User: The target is a MarR family transcriptional regulator from Sphingomonadales.

Target sequence: MTILDDVERFVSRLSPEPVCDDCIAEKLGLSVRQHANHKTRELAGSNGFERRKDPCSLCGGVTKLVIRRH

Starting antibody Fv, numbered sequentially along each chain: VH: EVQLQQSGAELVKPGASVKLSCKASGYTSPLSDDHWVKQRPGRGLEWIGRIVPFVDWIKYNLKFKSKATLTVDKPSSTAYMQLSSLTSEDSAVYYCARLIYIGGHFKMYWGQGTTLTVSS VL: QAVVTQESALTTSPGETVTLTCRSSTGAIGDDQSVNWVQEKPRHLFTGLIGGRSNRMPGVPARFSGSLIGNKAALTITGAQTEDEAIYFCALQENAPMVFGGGTKLTVL

Predicted structure:
Amino acid sequence: MTILDDVERFVSRLSPEPVCDDCIAEKLGLSVRQHANHKTRELAGSNGFERRKDPCSLCGGVTKLVIRRH
Amino acid sequence: EVQLQQSGAELVKPGASVKLSCKASGYTSPLSDDHWVKQRPGRGLEWIGRIVPFVDWIKYNLKFKSKATLTVDKPSSTAYMQLSSLTSEDSAVYYCARLIYIGGHFKMYWGQGTTLTVSS
Amino acid sequence: QAVVTQESALTTSPGETVTLTCRSSTGAIGDDQSVNWVQEKPRHLFTGLIGGRSNRMPGVPARFSGSLIGNKAALTITGAQTEDEAIYFCALQENAPMVFGGGTKLTVL
């Protein structure tokens, strides 16, 4: 299983609710060099994945860089 | 509307354990966070920890990591907090609070509190 | 751990506008942080007022508003009422944990 696969599954399980890069990194135990935002940028734009600035559904952050799957 | 009903007051002896409960009714969301908070007179509010049942994600305040254990019974929508090795410092009112994500907004709902008295 | 600081007490009069503030020891409160405001009335009655930053809870009067002012979060009561006499806590959250301020006792005379 790759980190990208883990991120894809986590975001997909929460569909359609948005989750921020910081929550993804913390929940999946990602290091700084693994960078959740690189994985969410790789997912975005296909297969129903969309990135935007919105409240995160998990952490309560108001203006977060989030990803969701339609 | 969301309502949180907490279990009744407890009088316990030092060294014992206690399990407090918080049952939710009304709207429930898979992404709800169950938070627990301690209040002692004149000392404000201390966050104990939270659990997100849908993703099995638990976080503790380090101060409480060896004192409190958070669980949820998902079918009954009931959150639990067990406090172990009780001392007089554990005498307080304990609240559950539920943070619910609705329509892009967070709503915070509070239980009525459970008074715990630890006395010899 | 961040320390969240609030005024310990404020006094106002019915009809006046009062602003309660909430400051973090780690710096300015940013757009990415959630600020929740909670009212405590006698007999441990806790009511959520503001969620996220500015979202009023259902049933909360429009005189309550939440905002960011400079480096702080603020709760403004426009036209204070005698029933607004209470203790007000802010709770700051980013990813967890939640950190509470010490609470502001608001007196309305």
């Amino acid at each position: 299983m790759t980190i990208l696969d883990d991120v894809e599954r986590f975001v997909s399980r929460l569909s359609p609710e948005p989750v921020c890069d910081d929550c993804i990194a913390e929940k999946l135990g990602l290091s700084v060099r693994q960078h959740a935002n690189h994985k969410t940028r790789e997912l975005a734009g296909s297969n129903g994945f969309e990135r935007r600035k919105d409240p995160c559904s998990l952490c309560g952050g108001v203006t977060k860089l989030v990803i969701r799957r339609h | 509307e969301v309502q949180l009903q907490q279990s009744g007051a407890e009088l316990v002896k030092p060294g014992a354990s206690v399990k407090l409960s918080c049952k939710a009714s009304g709207y429930t969301s898979p992404l709800s966070d169950d938070h627990w908070v301690k209040q002692r007179p004149g000392r404000g509010l201390e966050w104990i920890g939270r659990i997100v049942p849908f993703v099995d994600w638990i976080k503790y305040n380090l101060k409480f990591k060896s004192k409190a254990t958070l669980t949820v019974d998902k079918p009954s929508s009931t959150a639990y907090m067990q406090l172990s090795s009780l001392t007089s410092e554990d005498s307080a009112v304990y609240y559950c609070a539920r943070l619910i994500y609705i329509g892009g907004h967070f709503k915070m709902y509070w239980g009525q509190g459970t008074t715990l008295t630890v006395s010899s | 751990q961040a320390v969240v600081t609030q005024e310990s007490a404020l006094t106002t009069s019915p009809g006046e506008t009062v602003t309660l503030t909430c400051r973090s020891s780690t710096g300015a409160i940013g757009d990415d942080q959630s600020v929740n405001w909670v009212q405590e009335k006698p007999r441990h009655l806790f009511t959520g007022l503001i969620g996220g930053r500015s979202n009023r809870m259902p049933g909360v009067p429009a005189r309550f508003s939440g905002s960011l002012i400079g480096n702080k979060a603020a709760l403004t009561i426009t036209g204070a009422q005698t029933e607004d006499e209470a203790i007000y806590f802010c709770a700051l959250q980013e990813n967890a944990p939640m950190v509470f301020g010490g609470g502001t006792k608001l007196t309305v005379l």

Every structure and binding change discussed here is computed rather than measured.

In the first trial, is changing heavy-chain tryptophan 57 to proline and tyrosine 101 to glutamate predicted to weaken binding?

Advisor: Yes, the predicted binding is weaker. In the parent sequence, the best design so far, Trp57 packs against target Cys23, Glu26, Lys27 and Leu58, and Tyr101 against target Glu17 and Ser57. The variant has no reliable pose. Proline may cover too little surface, or glutamate may repel Glu17.

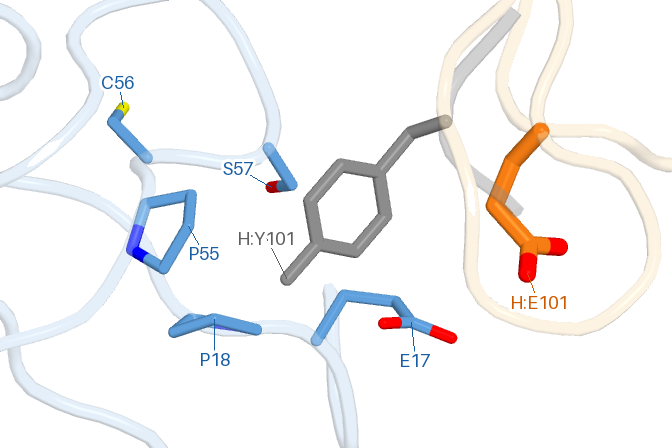
Heavy-chain tyrosine 101 to glutamate, overlaid on the parent's pose near target Glu17 and Ser57, with the old side chain gray, the new orange and target residues blue. Dashes in these pictures mark polar contacts in a single prediction; some don't hold up in repeat predictions, and the text doesn't count them.

User: How does predicted affinity respond to heavy-chain leucine 31 to isoleucine?

Advisor: It falls. Leu31, in CDR-H1, rests against target Glu17, and the variant cannot be placed confidently. Both side chains are equally large, so isoleucine's branching next to the backbone is the likely difficulty.

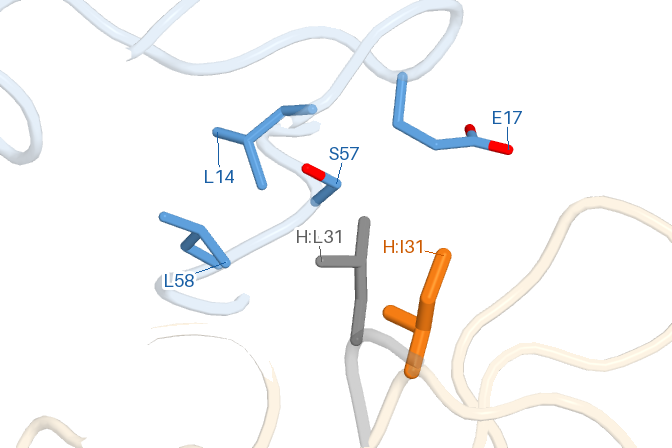
Heavy-chain leucine 31 to isoleucine, overlaid on the parent's pose near target Leu14 and Glu17.

User: Would heavy-chain tyrosine 101 to histidine, with light-chain glutamine 33 to aspartate, be expected to bind less well than the parent sequence?

Advisor: Yes, far less well, with no dependable pose. Histidine puts a smaller, more polar ring where Tyr101 meets target Glu17 and Ser57, while aspartate adds charge where Gln33 grazes target Val62. Either could be responsible.

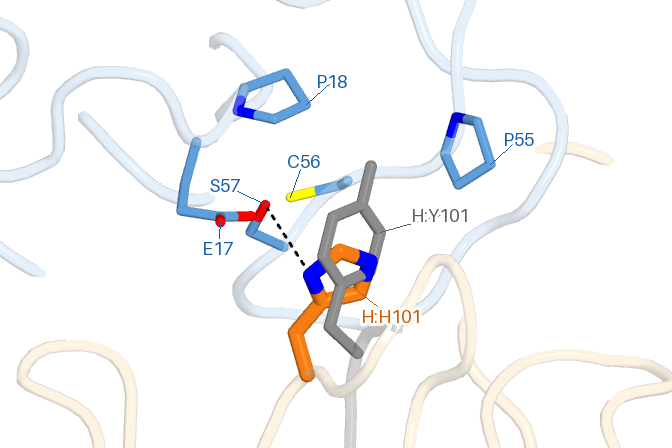
Heavy-chain tyrosine 101 to histidine, with target Glu17, Pro55 and Ser57.

User: Real talk, is heavy-chain proline 30 to arginine bad news for predicted binding?

Advisor: No, good news: predicted binding rises sharply. Pro30 has no consistent target contact, whereas Arg30 hydrogen-bonds to the backbone of target Leu14 and Ser15. Its long side chain suits exposed carbonyls at a helix end, which probably outweighs losing heavy-chain Val55's bond to target Lys27 and light-chain Ser34's packing against target Gly60. This becomes the parent sequence.

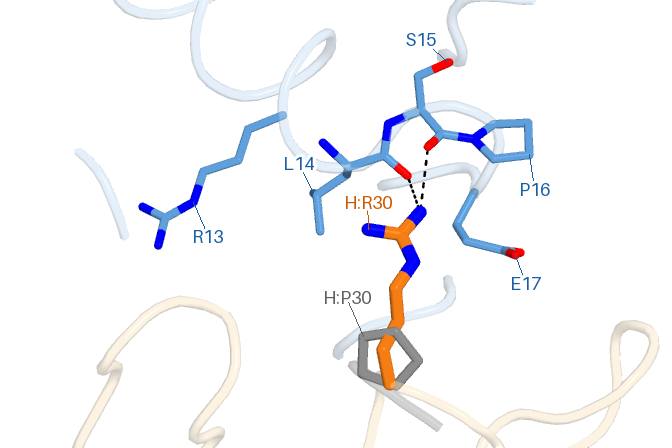
Heavy-chain proline 30 to arginine, with target Arg13, Leu14 and Ser15.

User: Is heavy-chain leucine 31 to phenylalanine predicted to be better, worse or the same?

Advisor: Much worse. Leu31's contact with target Glu17 gives way to an uncertain pose. Together with the isoleucine result, this suggests a space that fits leucine's shape rather than any hydrophobic group.

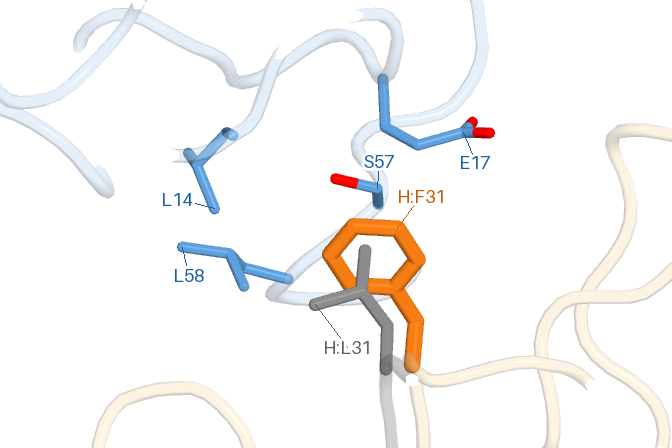
Heavy-chain leucine 31 to phenylalanine, with target Leu14, Glu17 and Leu58.

User: Does changing heavy-chain phenylalanine 54 to leucine and tyrosine 101 to phenylalanine make a weaker binder in the predictions?

Advisor: Not weaker; the prediction is stronger, in fact. Leu54 keeps the backbone bond to target Arg13 and the packing against Leu14, though it stops packing against Arg13. Phe101 shifts from target Glu17 and Ser57 to Pro55, Cys56 and Ser57, a loop that may suit a ring without a hydroxyl. Heavy-chain Arg50 and light-chain Asp31 gain hydrogen bonds, while heavy-chain Arg30 loses its bond to target Leu14. Credit cannot be divided, and both changes carry forward.

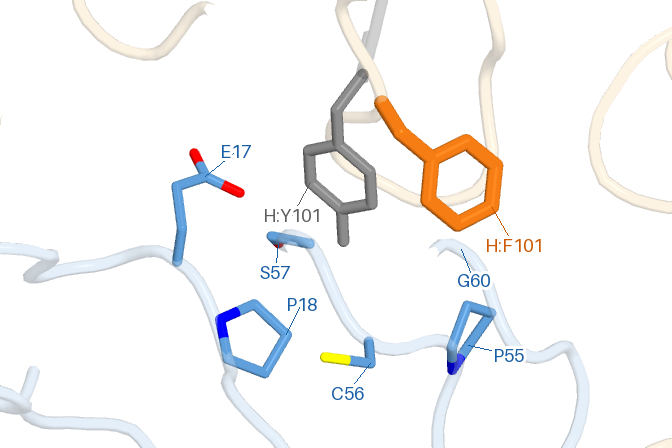
Heavy-chain tyrosine 101 to phenylalanine, with target Pro55, Cys56 and Ser57.

User: Describe the change in predicted affinity from heavy-chain valine 55 to isoleucine with light-chain glutamine 93 to serine.

Advisor: Predicted affinity falls steeply. Val55 sits against target Phe10 and Leu14; Ile55 instead contacts Arg9 and Phe10, and heavy-chain Trp57 loses target Cys23, suggesting a displaced CDR-H2. Ser93 also gives up Gln93's packing against target Cys59, perhaps being too short.

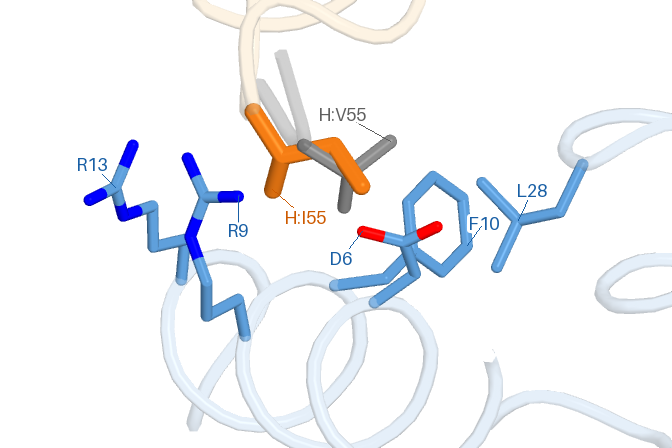
Heavy-chain valine 55 to isoleucine, with the parent overlaid on the new pose near target Arg9 and Phe10.

User: Would heavy-chain valine 52 to glycine, valine 55 to isoleucine and glycine 104 to arginine be expected to bind less well?

Advisor: Yes, much less well, and no clear pose emerges. Val52 lightly touches target Leu58, and Gly104 brushes target Pro55. Glycine could loosen CDR-H2, arginine could crowd CDR-H3, and Ile55 may again fit poorly by target Phe10 and Leu14.

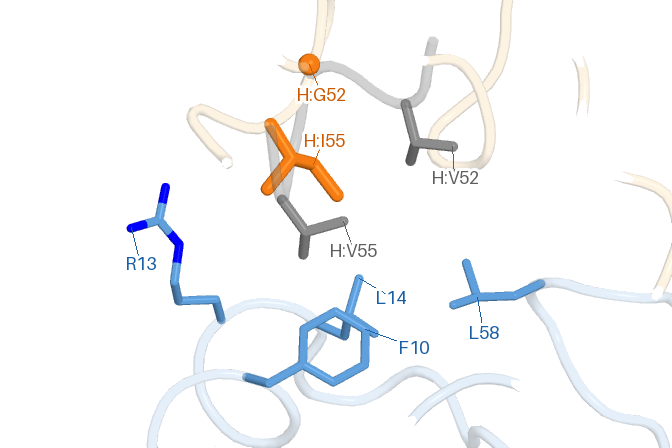
Heavy-chain valine 52 to glycine and valine 55 to isoleucine, with target Phe10, Leu14 and Leu58.

User: Is heavy-chain leucine 54 to phenylalanine, plus aspartate 56 to valine, bad news in the predictions?

Advisor: Yes, predicted binding suffers badly, and the pose is unresolved. Leu54 lies against target Leu14, while Asp56 skims target Arg13 and Lys27. Earlier designs accommodate Phe54, so removing a negative charge near those basic residues is a plausible, unproven cause.

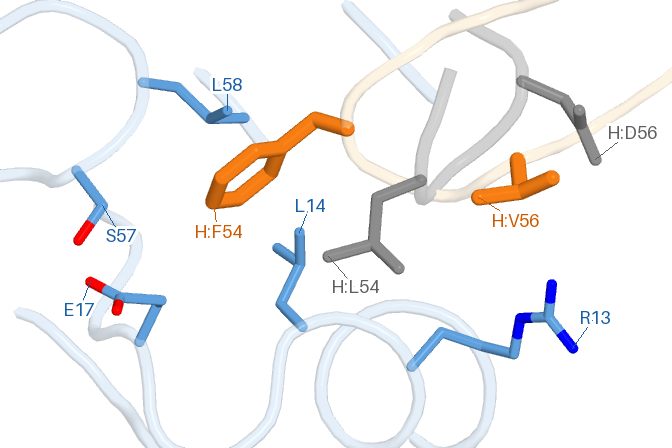
Heavy-chain leucine 54 to phenylalanine and aspartate 56 to valine, with target Arg13 and Leu14.

User: Is the prediction better, worse or the same for light-chain aspartate 32 to phenylalanine, glutamine 33 to threonine and asparagine 95 to aspartate?

Advisor: Far worse, without a trustworthy pose. Asp32 and Gln33 lightly border the target stretch from Gly60 to Lys64, and Asn95 lies near target Asp22, Cys59 and Lys64. Such slight contacts do not explain so large a drop.

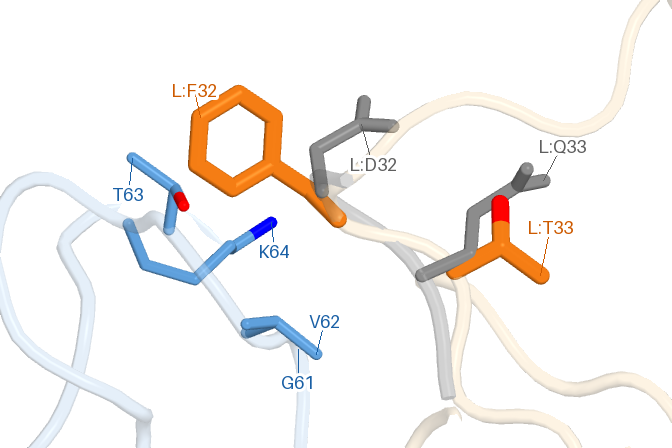
Light-chain aspartate 32 to phenylalanine and glutamine 33 to threonine, overlaid on the parent's pose near target Gly61 to Lys64.

User: Does light-chain serine 34 to glycine weaken predicted binding?

Advisor: Not weaker, just about equivalent as modelled. Ser34 packs against target Gly60, while Gly34 only grazes that loop. Light-chain Asp31 loses its backbone bonds to target Val62 and Thr63, but neighboring Asp32 picks up one to Val62, possibly compensating. The parent sequence stays.

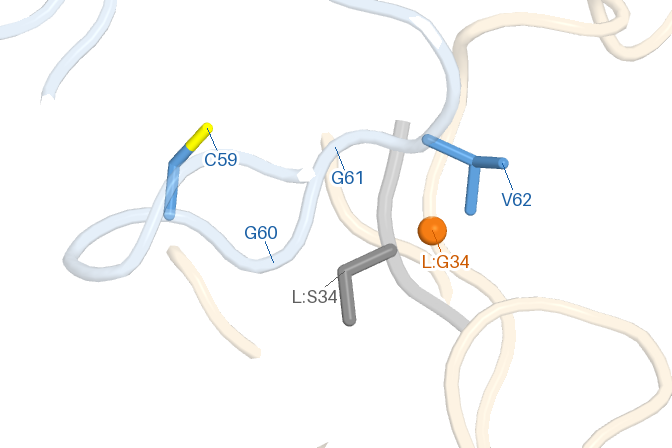
Light-chain serine 34 to glycine, with target Gly60, Gly61 and Val62.

User: What happens to predicted affinity with heavy-chain valine 55 to tryptophan and light-chain serine 34 to phenylalanine?

Advisor: It falls a long way, leaving no convincing pose. Both changes put large rings where small side chains already meet the target, Val55 at Phe10 and Leu14 and Ser34 at Gly60. Crowding at either site seems likely.

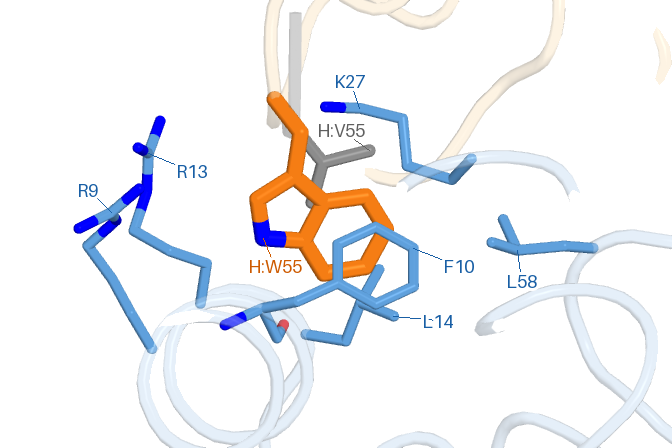
Heavy-chain valine 55 to tryptophan, overlaid on the parent's pose near target Phe10 and Leu14.

User: Would heavy-chain leucine 54 to alanine, with light-chain aspartate 31 to tyrosine, be expected to bind less well?

Advisor: Yes, less well. Ala54 keeps the backbone bond to target Arg13 but no longer packs against Leu14. Tyr31 loses Asp31's backbone pairing with target Val62 and Thr63, merely brushing Val62. Either loss could account for the decline.

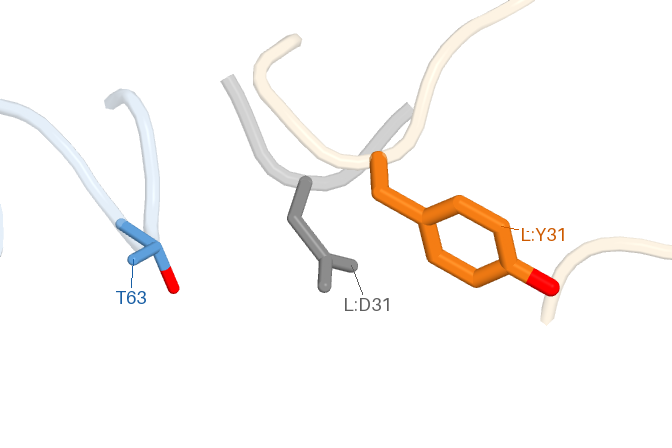
Light-chain aspartate 31 to tyrosine, with target Thr63.

User: Are light-chain serine 34 to glycine, arginine 53 to threonine and alanine 96 to glycine bad news for predicted binding?

Advisor: No, good news: predicted binding rises. Gly34 and Thr53 pull back from target Gly60 and Val62, respectively. Ala96 only grazes target Glu26, whereas Gly96 forms a backbone bond with target Cys59, and light-chain Asp31 gains a bond to target Thr63. Smaller residues may let this loop settle differently. Gly34 alone is neutral, pointing to the other changes or the combination. All three join the parent sequence.

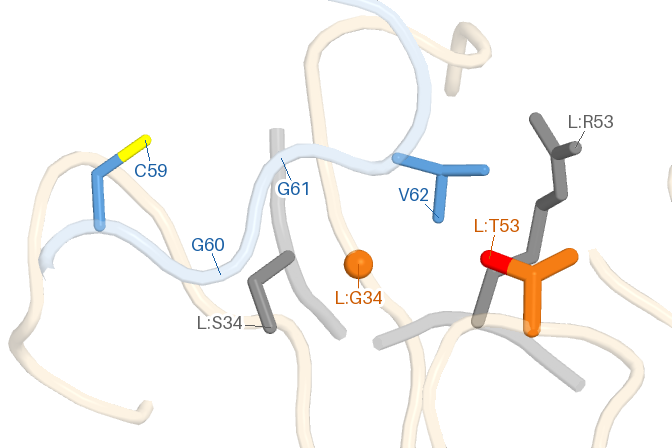
Light-chain serine 34 to glycine and arginine 53 to threonine, with target Gly60 and Val62.

User: Is heavy-chain aspartate 33 to threonine with valine 52 to isoleucine predicted to be better, worse or the same?

Advisor: Better. Asp33 and Val52 only skim target Leu58. Thr33 makes no lasting contact, but Ile52 packs against Leu58, and heavy-chain Leu31 now meets both Leu58 and target Leu14. Fuller hydrophobic packing, or less charge beside it, may outweigh the lost hydrogen bonds from heavy-chain Arg50 and light-chain Gly96. Both changes are kept.

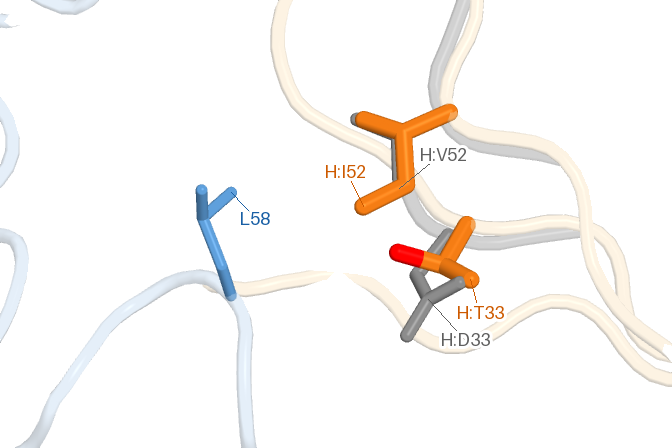
Heavy-chain aspartate 33 to threonine and valine 52 to isoleucine, with target Leu58.

User: Do heavy-chain tryptophan 57 to glutamine and phenylalanine 101 to threonine, with light-chain aspartate 31 to tyrosine, weaken predicted binding?

Advisor: Yes, the prediction is far weaker, with no settled pose. Smaller polar groups replace Trp57's broad contact around target Cys23 and Lys27 and Phe101's across target Glu17, Pro18, Pro55 and Ser57. Tyr31 may also disturb the pairing with target Val62 and Thr63. Their effects cannot be separated.

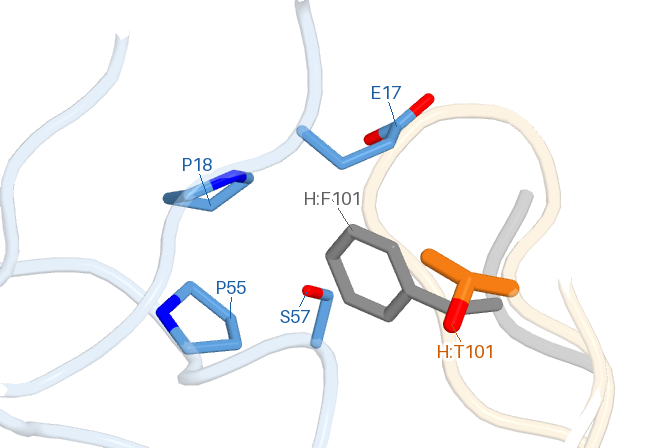
Heavy-chain phenylalanine 101 to threonine, overlaid on the parent's pose near target Glu17, Pro18, Pro55 and Ser57.

User: Describe predicted affinity after heavy-chain phenylalanine 106 to histidine and light-chain aspartate 31 to glutamate.

Advisor: Predicted affinity holds roughly steady. Phe106 covers target Pro55, Ser57 and Gly60; His106 keeps only Ser57 but hydrogen-bonds to its backbone, perhaps an even trade. Glu31 preserves the backbone pairing with target Val62 and Thr63 and adds a bond to Thr63. Neither change is kept.

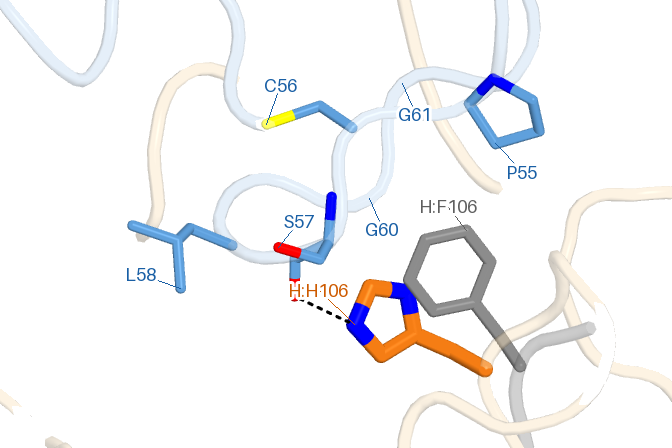
Heavy-chain phenylalanine 106 to histidine, with target Pro55, Ser57 and Gly60.

User: Would heavy-chain phenylalanine 101 to isoleucine be expected to bind less well than the parent sequence?

Advisor: No, about as well. Ile101 retains target Ser57 but gives up Glu17, Pro18 and Pro55. The contacts do not explain the tie, though it suggests a ring is dispensable here. The parent sequence keeps Phe101.

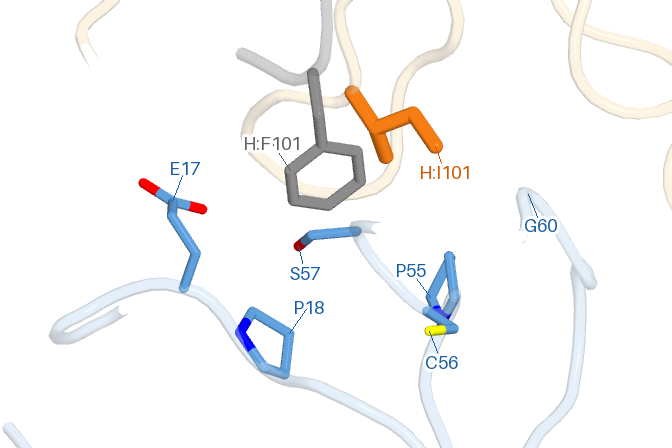
Heavy-chain phenylalanine 101 to isoleucine, with target Glu17, Pro18, Pro55 and Ser57.

User: Which design is best overall?

Advisor: The current parent sequence, which has a confident modelled interface and far better predicted binding than the start. It carries heavy-chain Arg30, Thr33, Ile52, Leu54 and Phe101, and light-chain Gly34, Thr53 and Gly96.

Final sequence: VH: EVQLQQSGAELVKPGASVKLSCKASGYTSRLSTDHWVKQRPGRGLEWIGRIIPLVDWIKYNLKFKSKATLTVDKPSSTAYMQLSSLTSEDSAVYYCARLIFIGGHFKMYWGQGTTLTVSS VL: QAVVTQESALTTSPGETVTLTCRSSTGAIGDDQGVNWVQEKPRHLFTGLIGGTSNRMPGVPARFSGSLIGNKAALTITGAQTEDEAIYFCALQENGPMVFGGGTKLTVL

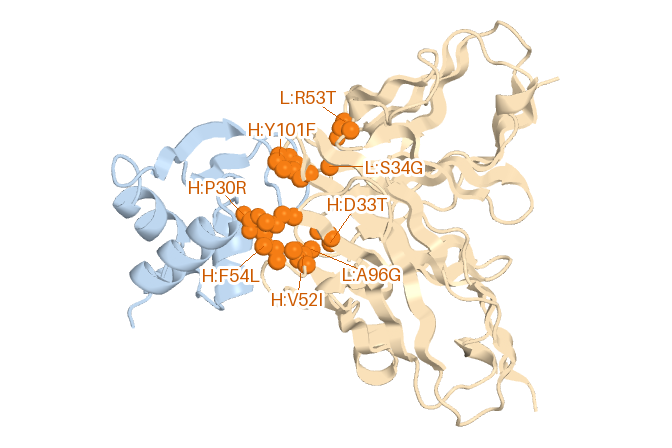
The whole final complex, with the target pale blue, the binder pale orange and side chains that differ from the start as orange spheres.

User: What does this target want from a binder?

Advisor: The predictions favor closely fitted hydrophobic groups around target Phe10, Leu14 and Leu58, supplied by heavy-chain Leu31, Ile52, Leu54 and Val55. Heavy-chain Trp57 spans target Cys23, Glu26, Lys27 and Leu58, beside a salt bridge from heavy-chain Lys59 to target Glu26. Near target Ser57, heavy-chain 101 takes phenylalanine or isoleucine, and 106 phenylalanine or possibly histidine.

They also favor bonds to the target's backbone. Heavy-chain Arg30, the clearest single gain, reaches target Arg13 and Ser15 despite the like charge nearby. Light-chain Asp31 pairs with target Val62 and Thr63, and glutamate appears to serve too, with a small residue at light-chain 34.

The predictions argue against isoleucine or phenylalanine at heavy-chain 31. Less certainly, because these changes come in combinations, they disfavor enlarging heavy-chain Val55, replacing heavy-chain Trp57 or Asp56, smaller polar residues at heavy-chain 101, and aromatic rings at light-chain 31, 32 or 34.